# Tuning a minibinder against an NAD(P)H oxidoreductase

The target is an NAD(P)H oxidoreductase from Marinilabiliales, possibly a single domain of it: MVDGLADMEGITFHDLYEEYPDFNIDVKREQELLSQHDVIIFQFPLFWYSTPAILKEWQDHVYEHGWAFGSKGVALKDKLFMCSITTGAPREAYKAGGFHNHTLPQLISPLQQSARLCKMISIPPFVVHGSHSIEENEVREHKKELMKLCDQFKNDRFDLEKAMSFEYMNDYLNEKG

The starting design is a 63-residue minibinder: MRKIIFAGLNLFKEDGDPITLPLFTIKKDGKTYLVYYAIDKDNKKYYLIKDKDKNLVEIIEVR

Here is the predicted structure of the unmutated complex.
């Protein structure tokens, strides 16, 4: 899989702003869509140390008791969960003693724990830090890295034990990380 | 082959055009708009405001 078109096979880009600009979530539609996928990636810019509001609204309604969690809620069981995040500030600001005093895994721990409550397998995030100072070619390089990671997910070449040893999935591929 | 869904905001959605980073929605006169932070090839920075159909409504240069 060396072609950009081949990289998109088996990937759905579901932009919640485009689908629900009025925040009127069609819960059954979203649940049907999630059921059709094996890997769920929350992709968002970090704002106020958290997700955009639409993603929280979506989660509050779509992760229904008896469907996503609870004793009979197994619809998401064993699906892989990852966050894909951009930040304005560089990685140095997101650590103990940095300006924001927290790493991205620390800030997204509620999302990771919610995924585990829903019986999903939560892995470290993929994060593009420093987007305010980033150049166009660097964004394209990060996109290529993310697509390489997705290729491992798609083709069952993903090493979960190895992945859990990293703070960020950016470092999992052993490149530029 | 496993299927992957990206839910949320598509951070890498436009190749070949200015890089856009979706930020949030705003309301004006009862209508909802999408706000993007954009960086062109000369590293000039903008806010792009689009309606729900992705029509560009306003551009605000940041610098």
């Amino acid at each position: 899989m060396v072609d950009g078109l081949a990289d998109m096979e088996g990937i759905t880009f579901h932009d919640l702003y485009e689908e629900y600009p009025d925040f009127n979530i069609d819960v059954k539609r979203e649940q049907e869509l999630l059921s059709q996928h094996d890997v769920i990636i929350f992709q968002f810019p970090l704002f106020w140390y958290s997700t955009p509001a639409i993603l929280k609204e979506w989660q509050d309604h779509v992760y229904e008791h008896g469907w996503a969690f609870g004793s009979k809620g197994v619809a998401l069981k064993d699906k892989l969960f990852m966050c894909s995040i951009t930040t304005g500030a560089p990685r140095e600001a997101y650590k103990a003693g940095g300006f924001h005093n927290h790493t991205l895994p620390q800030l997204i721990s509620p999302l990771q724990q919610s995924a585990r409550l829903c019986k999903m397998i939560s892995i470290p995030p993929f994060v593009v830090h420093g987007s305010h100072s980033i150049e166009e070619n660097e964004v394209r390089e990060h996109k290529k890295e993310l697509m390489k990671l997705c290729d491992q997910f798609k083709n069952d070449r993903f090493d979960l034990e190895k992945a859990m040893s990293f703070e960020y999935m950016n470092d999992y591929l052993n490149e530029k990380g | 082959m496993r299927k992957i869904i990206f839910a949320g905001l598509n951070l890498f959605k436009e190749d070949g055009d200015p890089i856009t980073l979706p930020l949030f929605t705003i309301k004006k006169d009862g209508k909802t708009y999408l706000v993007y932070y954009a960086i062109d090839k000369d590293n000039k920075k903008y806010y792009l405001i689009k309606d729900k159909d992705k029509n560009l409504v306003e551009i605000i240069e940041v610098r």

The site spans two target strands, around Phe13 and Ile41, and nearby helices and loops, including the stretch from Ser131 to Lys154. All structures and effects described here are model predictions, unverified by experiment.

Each trial edits the parent sequence, the best binder so far. At the outset, it has no reliable pose on the target.

## Trial 1

Q: Does Ala7→Met/Ile19→Lys compromise recognition of the target?

A: No, predicted recognition is about the same. Met7, on the binder's first strand, packs against target His14, Leu34, Phe42 and Trp58, while Lys19 grazes target His132. These contacts bring no clear advantage, and the parent stays.

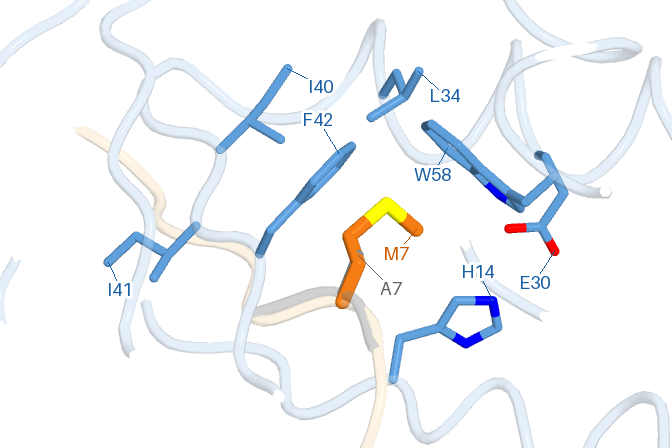
Ala7→Met near target His14, Phe42 and Trp58, with the old side chain gray, the new one orange and target residues blue. Each close-up shows one of several predicted models, with close polar atoms joined by dashes; the discussion ignores those that don't recur across predictions.

## Trial 2

Q: True or false: Asp17→Glu/Asn43→Val would cost the binder some binding.

A: False; predicted binding is retained. Lengthening a loop acid and making a fifth-strand position hydrophobic leave the pose unsettled. The parent stays.

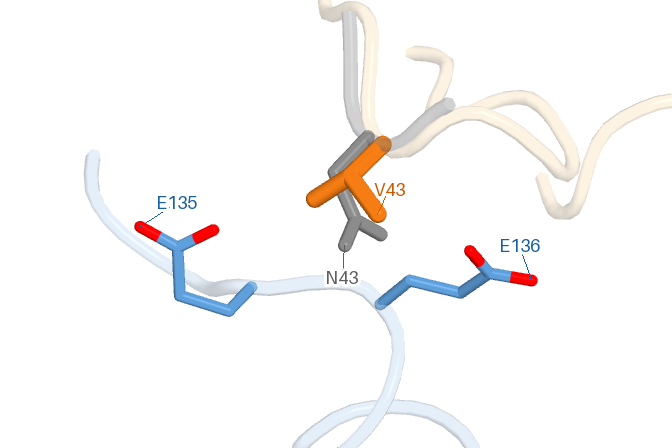
Asn43→Val near target Glu135 and Glu136, with the old binder overlaid on the new pose.

## Trial 3

Q: What happens to binding when the binder carries Thr25→Ser/Asn43→Arg?

A: It probably stays level. Trimming a third-strand methyl and adding a positive charge yield no dependable contacts, so neither edit is kept.

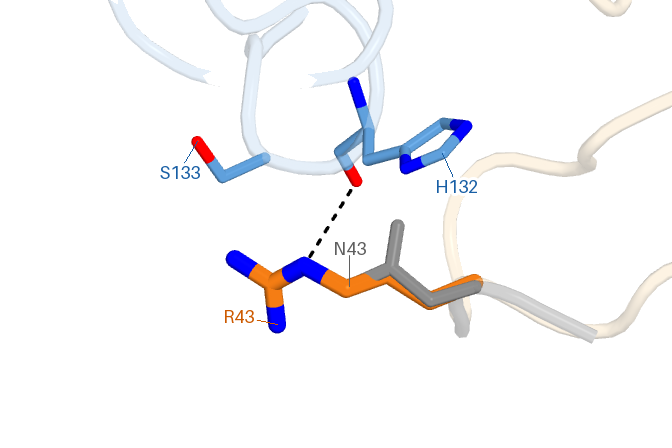
Asn43→Arg near target His132 and Ser133, with the old binder overlaid on the new pose.

## Trial 4

Q: What happens to affinity when Phe6→Tyr is introduced?

A: Predicted affinity falls, and Phe6 stays. The edit adds a hydroxyl to a first-strand ring, but with neither pose reliable, contacts cannot explain the decline.

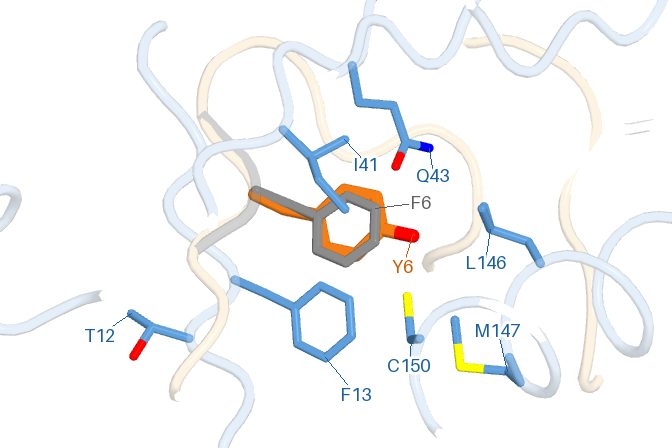
Phe6→Tyr near target Phe13, Ile41, Leu146 and Met147.

## Trial 5

Q: If Leu11→Phe/Ile19→Phe were made, would binding suffer?

A: No, it is expected to hold steady. New aromatic rings in a loop and the third strand do not settle the pose, and neither is kept.

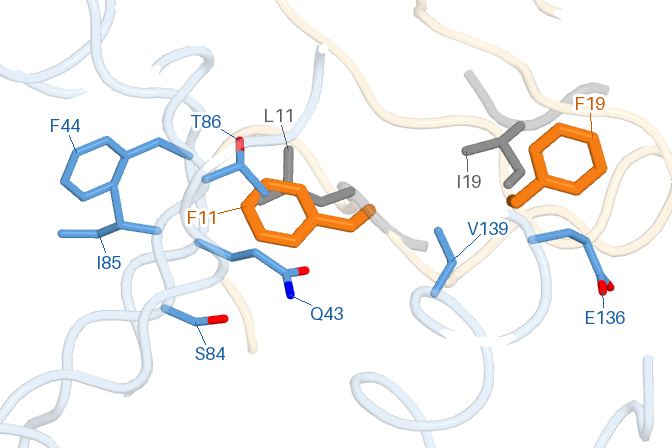
Leu11→Phe/Ile19→Phe near target Phe44, Thr86 and Val139.

## Trial 6

Q: Would Phe24→Trp count as affinity-maturing?

A: No, computed affinity stays flat. With this larger third-strand ring, the binder's position remains uncertain. The parent stays.

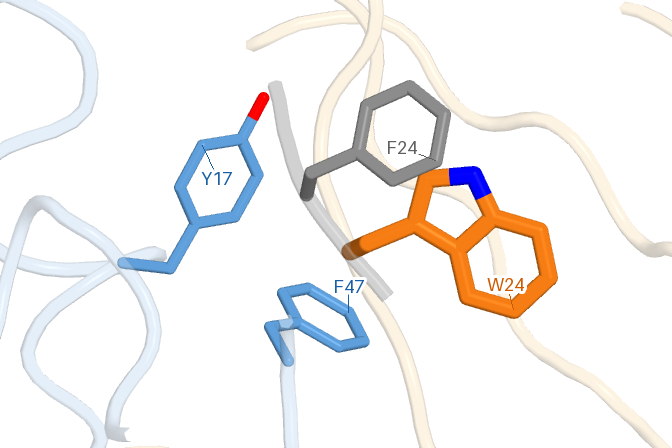
Phe24→Trp near target Tyr17 and Phe47.

## Trial 7

Q: Does Leu23→Gln/Lys52→Gln compromise recognition?

A: No, modelled recognition is essentially unaffected. Neutral amides replace a strand hydrophobe and a loop charge without establishing a pose. Both are dropped.

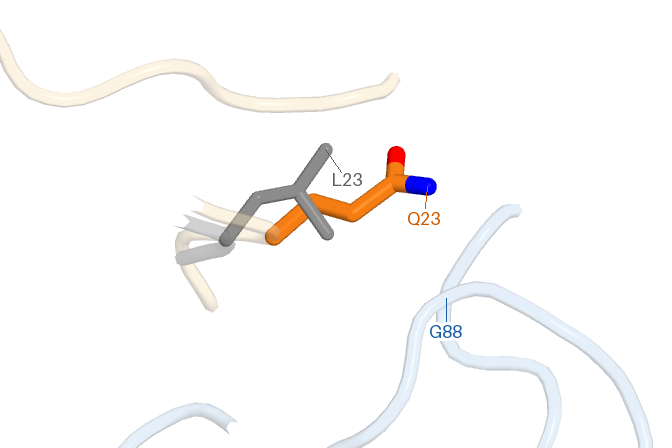
Leu23→Gln near target Gly88, with the old binder overlaid on the new pose.

## Trial 8

Q: True or false: Phe12→Trp would weaken binding.

A: False; the binder gains predicted binding. Where the parent has no settled pose, Trp12 on the second strand packs against target Thr86, Val139 and Lys143, and its backbone hydrogen-bonds to that lysine. The broader indole plausibly anchors the binder against these side chains' nonpolar parts. This becomes the parent sequence.

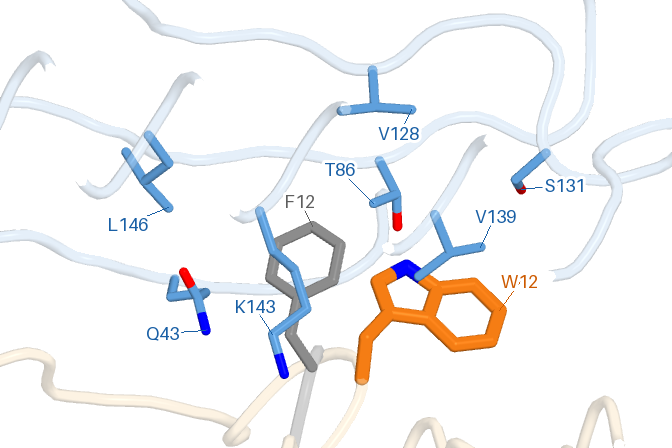
Phe12→Trp near target Thr86, Val139 and Lys143.

## Trial 9

Q: What happens to binding with Lys3→Gln/Ile39→Val?

A: It probably deteriorates. Gln3 preserves Lys3's packing on target His37 and backbone bonds with target Asp38 and Val39. Fourth-strand Val39 on the binder adds target Glu135 to its Glu136 contact. Elsewhere, binder Lys52 loses its salt bridge to target Asp22. The local contacts offer no clear culprit, and the parent stays.

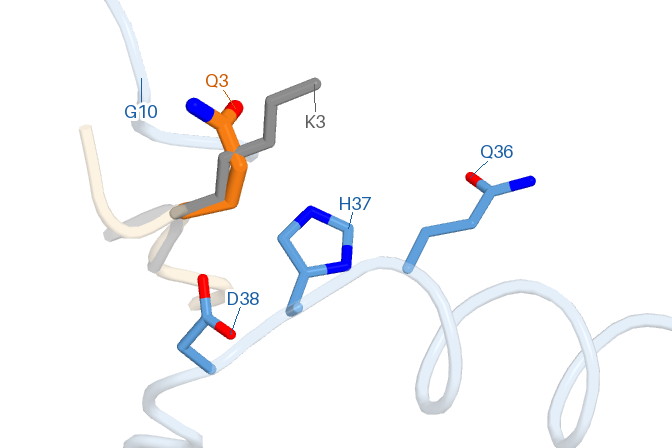
Lys3→Gln near target His37 and Asp38.

## Trial 10

Q: What happens to affinity when Pro22→Ser is introduced?

A: Predicted affinity rises. Pro22 only brushes target Asp15 and Pro45, whereas Ser22 packs on Pro45. Binder Trp12 also reaches target Phe126 and His142, and binder Glu14 gains a salt bridge to target Arg140. Proline lacks a backbone NH and suits strands poorly, so removing it may let the third strand seat better. Ser22 is kept.

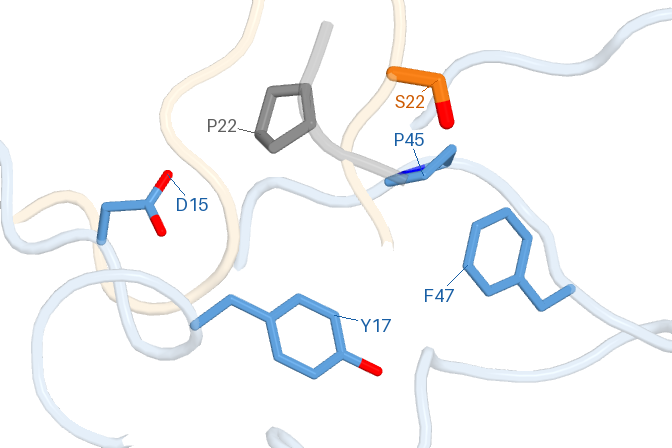
Pro22→Ser near target Asp15 and Pro45.

## Trial 11

Q: If Ile4→Asn/Gly8→Tyr were made, would binding suffer?

A: Yes, the model says it would. Ile4 packs among target Ile11, Val39, Ile41, Cys150 and Phe153; Asn4 abandons that hydrophobic cluster for target Gln36 and His37. Tyr8 gains packing on target Phe42 and Trp58, but its backbone partners switch from target His14 and Leu16 to Ile41 and Gln43. The strand appears to slip out of register, though either edit could be responsible. Both are dropped.

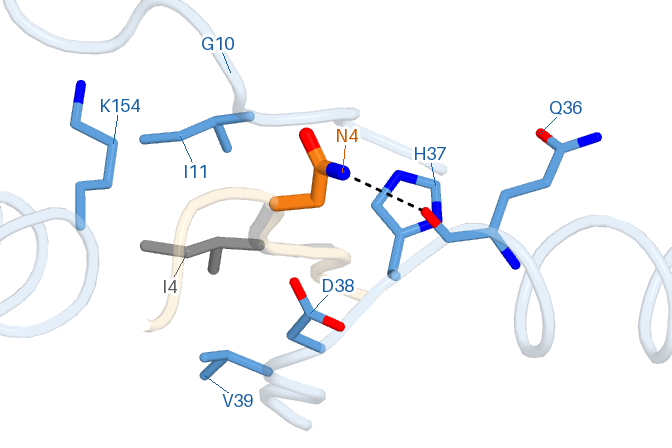
Ile4→Asn near target Ile11, His37 and Val39.

## Trial 12

Q: Would Pro18→Tyr/Thr25→Ile count as affinity-maturing?

A: Yes, it is predicted to mature affinity. Position 18 has no lasting target contact either way. Ile25 retains threonine's packing on target Tyr17 and adds target Phe23. A greasier side chain may suit those rings, or losing another third-strand proline may help the fold. Both edits carry forward.

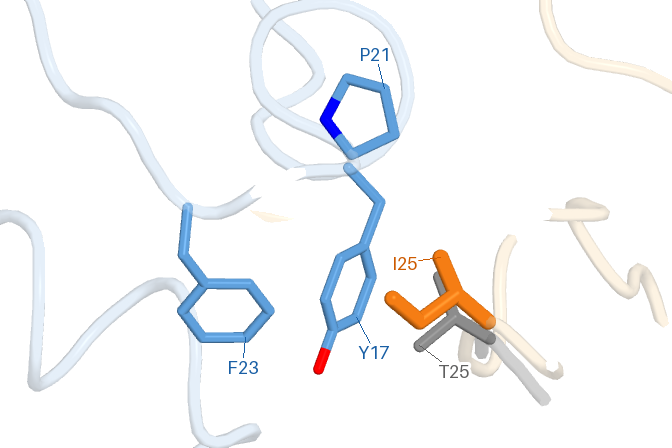
Thr25→Ile near target Tyr17, Pro21 and Phe23.

## Trial 13

Q: Does Met1→Glu/Ala7→Lys compromise recognition?

A: No, predicted recognition improves. Terminal Glu1 only skims target Lys154, where Met1 packed. Lys7 keeps alanine's backbone bonds, packs on target His14, Phe42 and Trp58, and forms a salt bridge with target Glu30. Lysine's greasy stem and charged tip seem suited to that setting, but its contribution is not isolated. Both edits are kept.

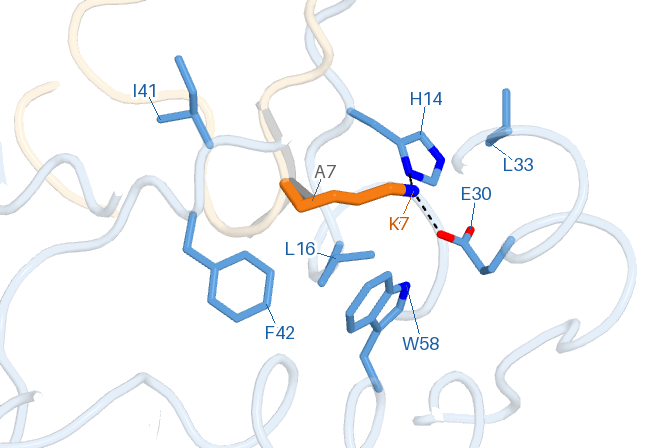
Ala7→Lys near target His14, Glu30, Phe42 and Trp58.

## Trial 14

Q: True or false: Lys3→Ser would cost some binding.

A: True, binding is lost in the prediction. Ser3 keeps the old contacts and adds hydrogen bonds to target Gln36 and Asp38, so contacts do not explain the decline. As in trial 9, removing a positive charge beside target Asp38 may matter. Lys3 stays.

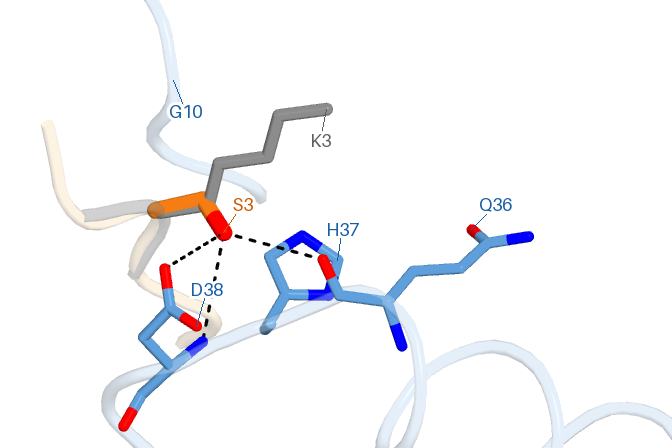
Lys3→Ser near target Gln36, His37 and Asp38.

## Trial 15

Q: What happens to binding with Ile19→Leu/Ser22→Asn?

A: It probably deteriorates. Leu19 extends isoleucine's contact with target Val139 to Glu136 and Arg140. Asn22 trades light contact with target Pro45 and Phe47 for a hydrogen bond to target Asp15. Meanwhile, binder Leu11 loses target Thr86. Both new residues generally favor strands less than those they replace, which might outweigh the added contacts. The parent stays.

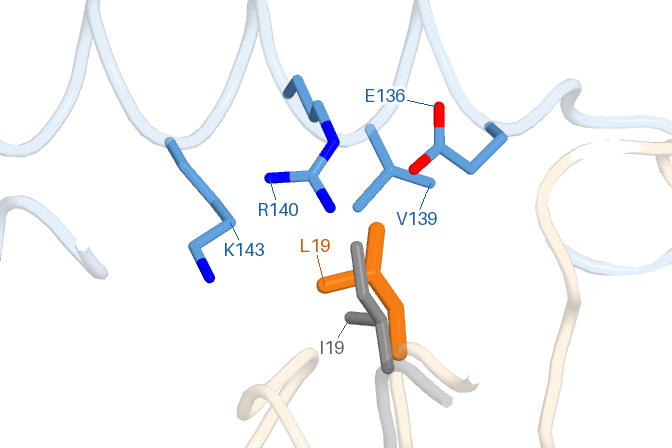
Ile19→Leu near target Glu136, Val139 and Arg140.

## Trial 16

Q: What happens to affinity when Lys7→Ala/Leu23→His is introduced?

A: Computed affinity rises. Ala7 gives up lysine's packing and salt bridge, but binder Ile5 regains target His14 and Leu33, and binder Gly8 recovers its backbone bond with His14. His23 preserves leucine's packing on target Tyr17 and adds a hydrogen bond to target Asp15, fitting a spot both aromatic and acidic. Either edit may help, and Lys7 is evidently dispensable here. Both carry forward.

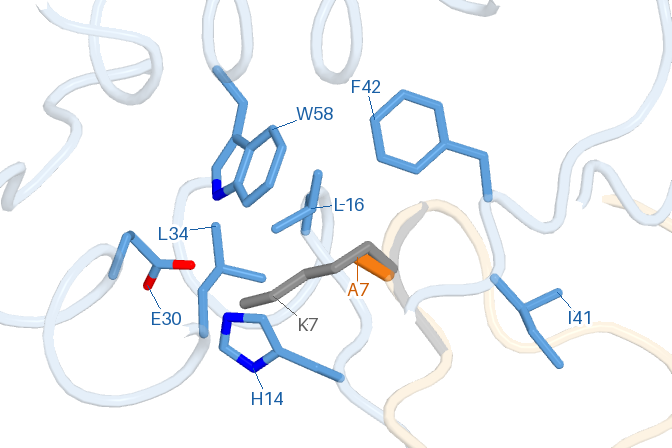
Lys7→Ala near target His14, Glu30 and Trp58.

## Trial 17

Q: If Ile5→Lys/Leu9→Phe were made, would binding suffer?

A: Yes, it is expected to suffer. Lys5 keeps its backbone bonds and picks up target Leu34, but loses isoleucine's packing on target Thr12, His14 and Ile40. In the loop, Phe9 adds target Phe44 and Ile54 to leucine's contacts. Placing a charge in a largely hydrophobic spot is a plausible cost, though Phe9 may share the blame. The parent stays.

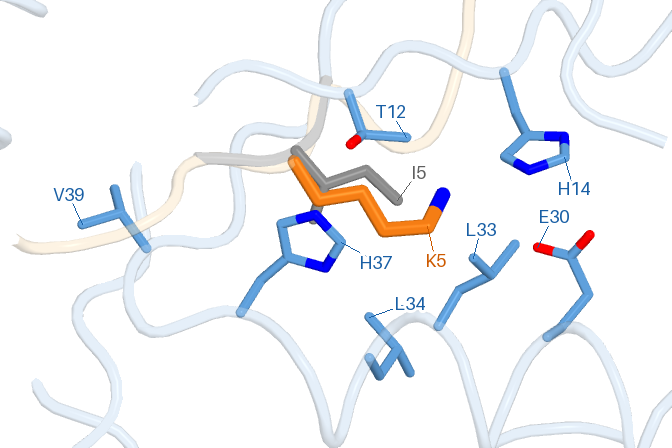
Ile5→Lys near target Thr12, His14 and Leu33.

## What this target wants from a binder

The best design comes from trial 16. It has a confidently modelled interface and is predicted to bind far better than the start, carrying Met1→Glu/Phe12→Trp/Pro18→Tyr/Pro22→Ser/Leu23→His/Thr25→Ile.

Final sequence: ERKIIFAGLNLWKEDGDYITLSHFIIKKDGKTYLVYYAIDKDNKKYYLIKDKDKNLVEIIEVR

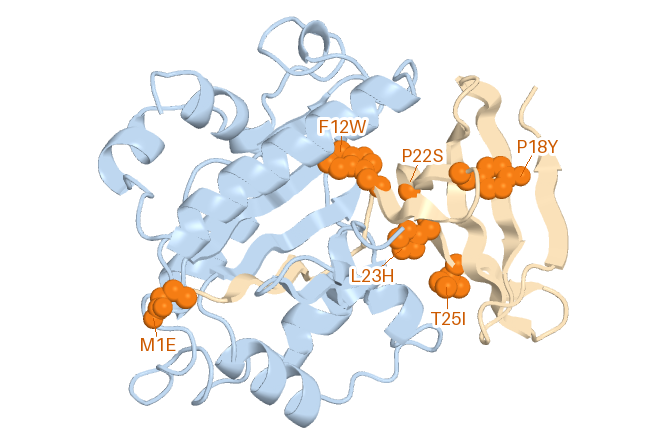
The final complex, with the target pale blue, the binder pale orange and side chains that differ from the start as orange spheres.

The predictions favor a binder whose residues 3–9 make backbone hydrogen bonds to two target stretches, Gly10–Leu16 and Asp38–Gln43. Hydrophobic side chains reinforce this pairing: binder Ile4 and Phe6 lie against target Ile11, Ile41 and Cys150, and binder Ile5 against target Leu33 and Ile40. Alanine suffices at position 7, with glycine at 8.

Two single edits have the clearest support: tryptophan at 12, against target Val139 and Lys143, and serine replacing proline at 22. Binder His23 and Ile25 suit the patch around target Tyr17, though each arrives with another edit. Around the edges, binder Arg2, Glu14 and Lys52 pair with target Asp156, Arg140 and Asp22, respectively.

The predictions argue against tyrosine at 6 and against replacing Lys3. Less certainly, since the edits come in pairs, they discourage polar or charged residues at 4 and 5, bulk at 8, and leucine at 19 with asparagine at 22. Extra contacts alone do not guarantee better predicted binding.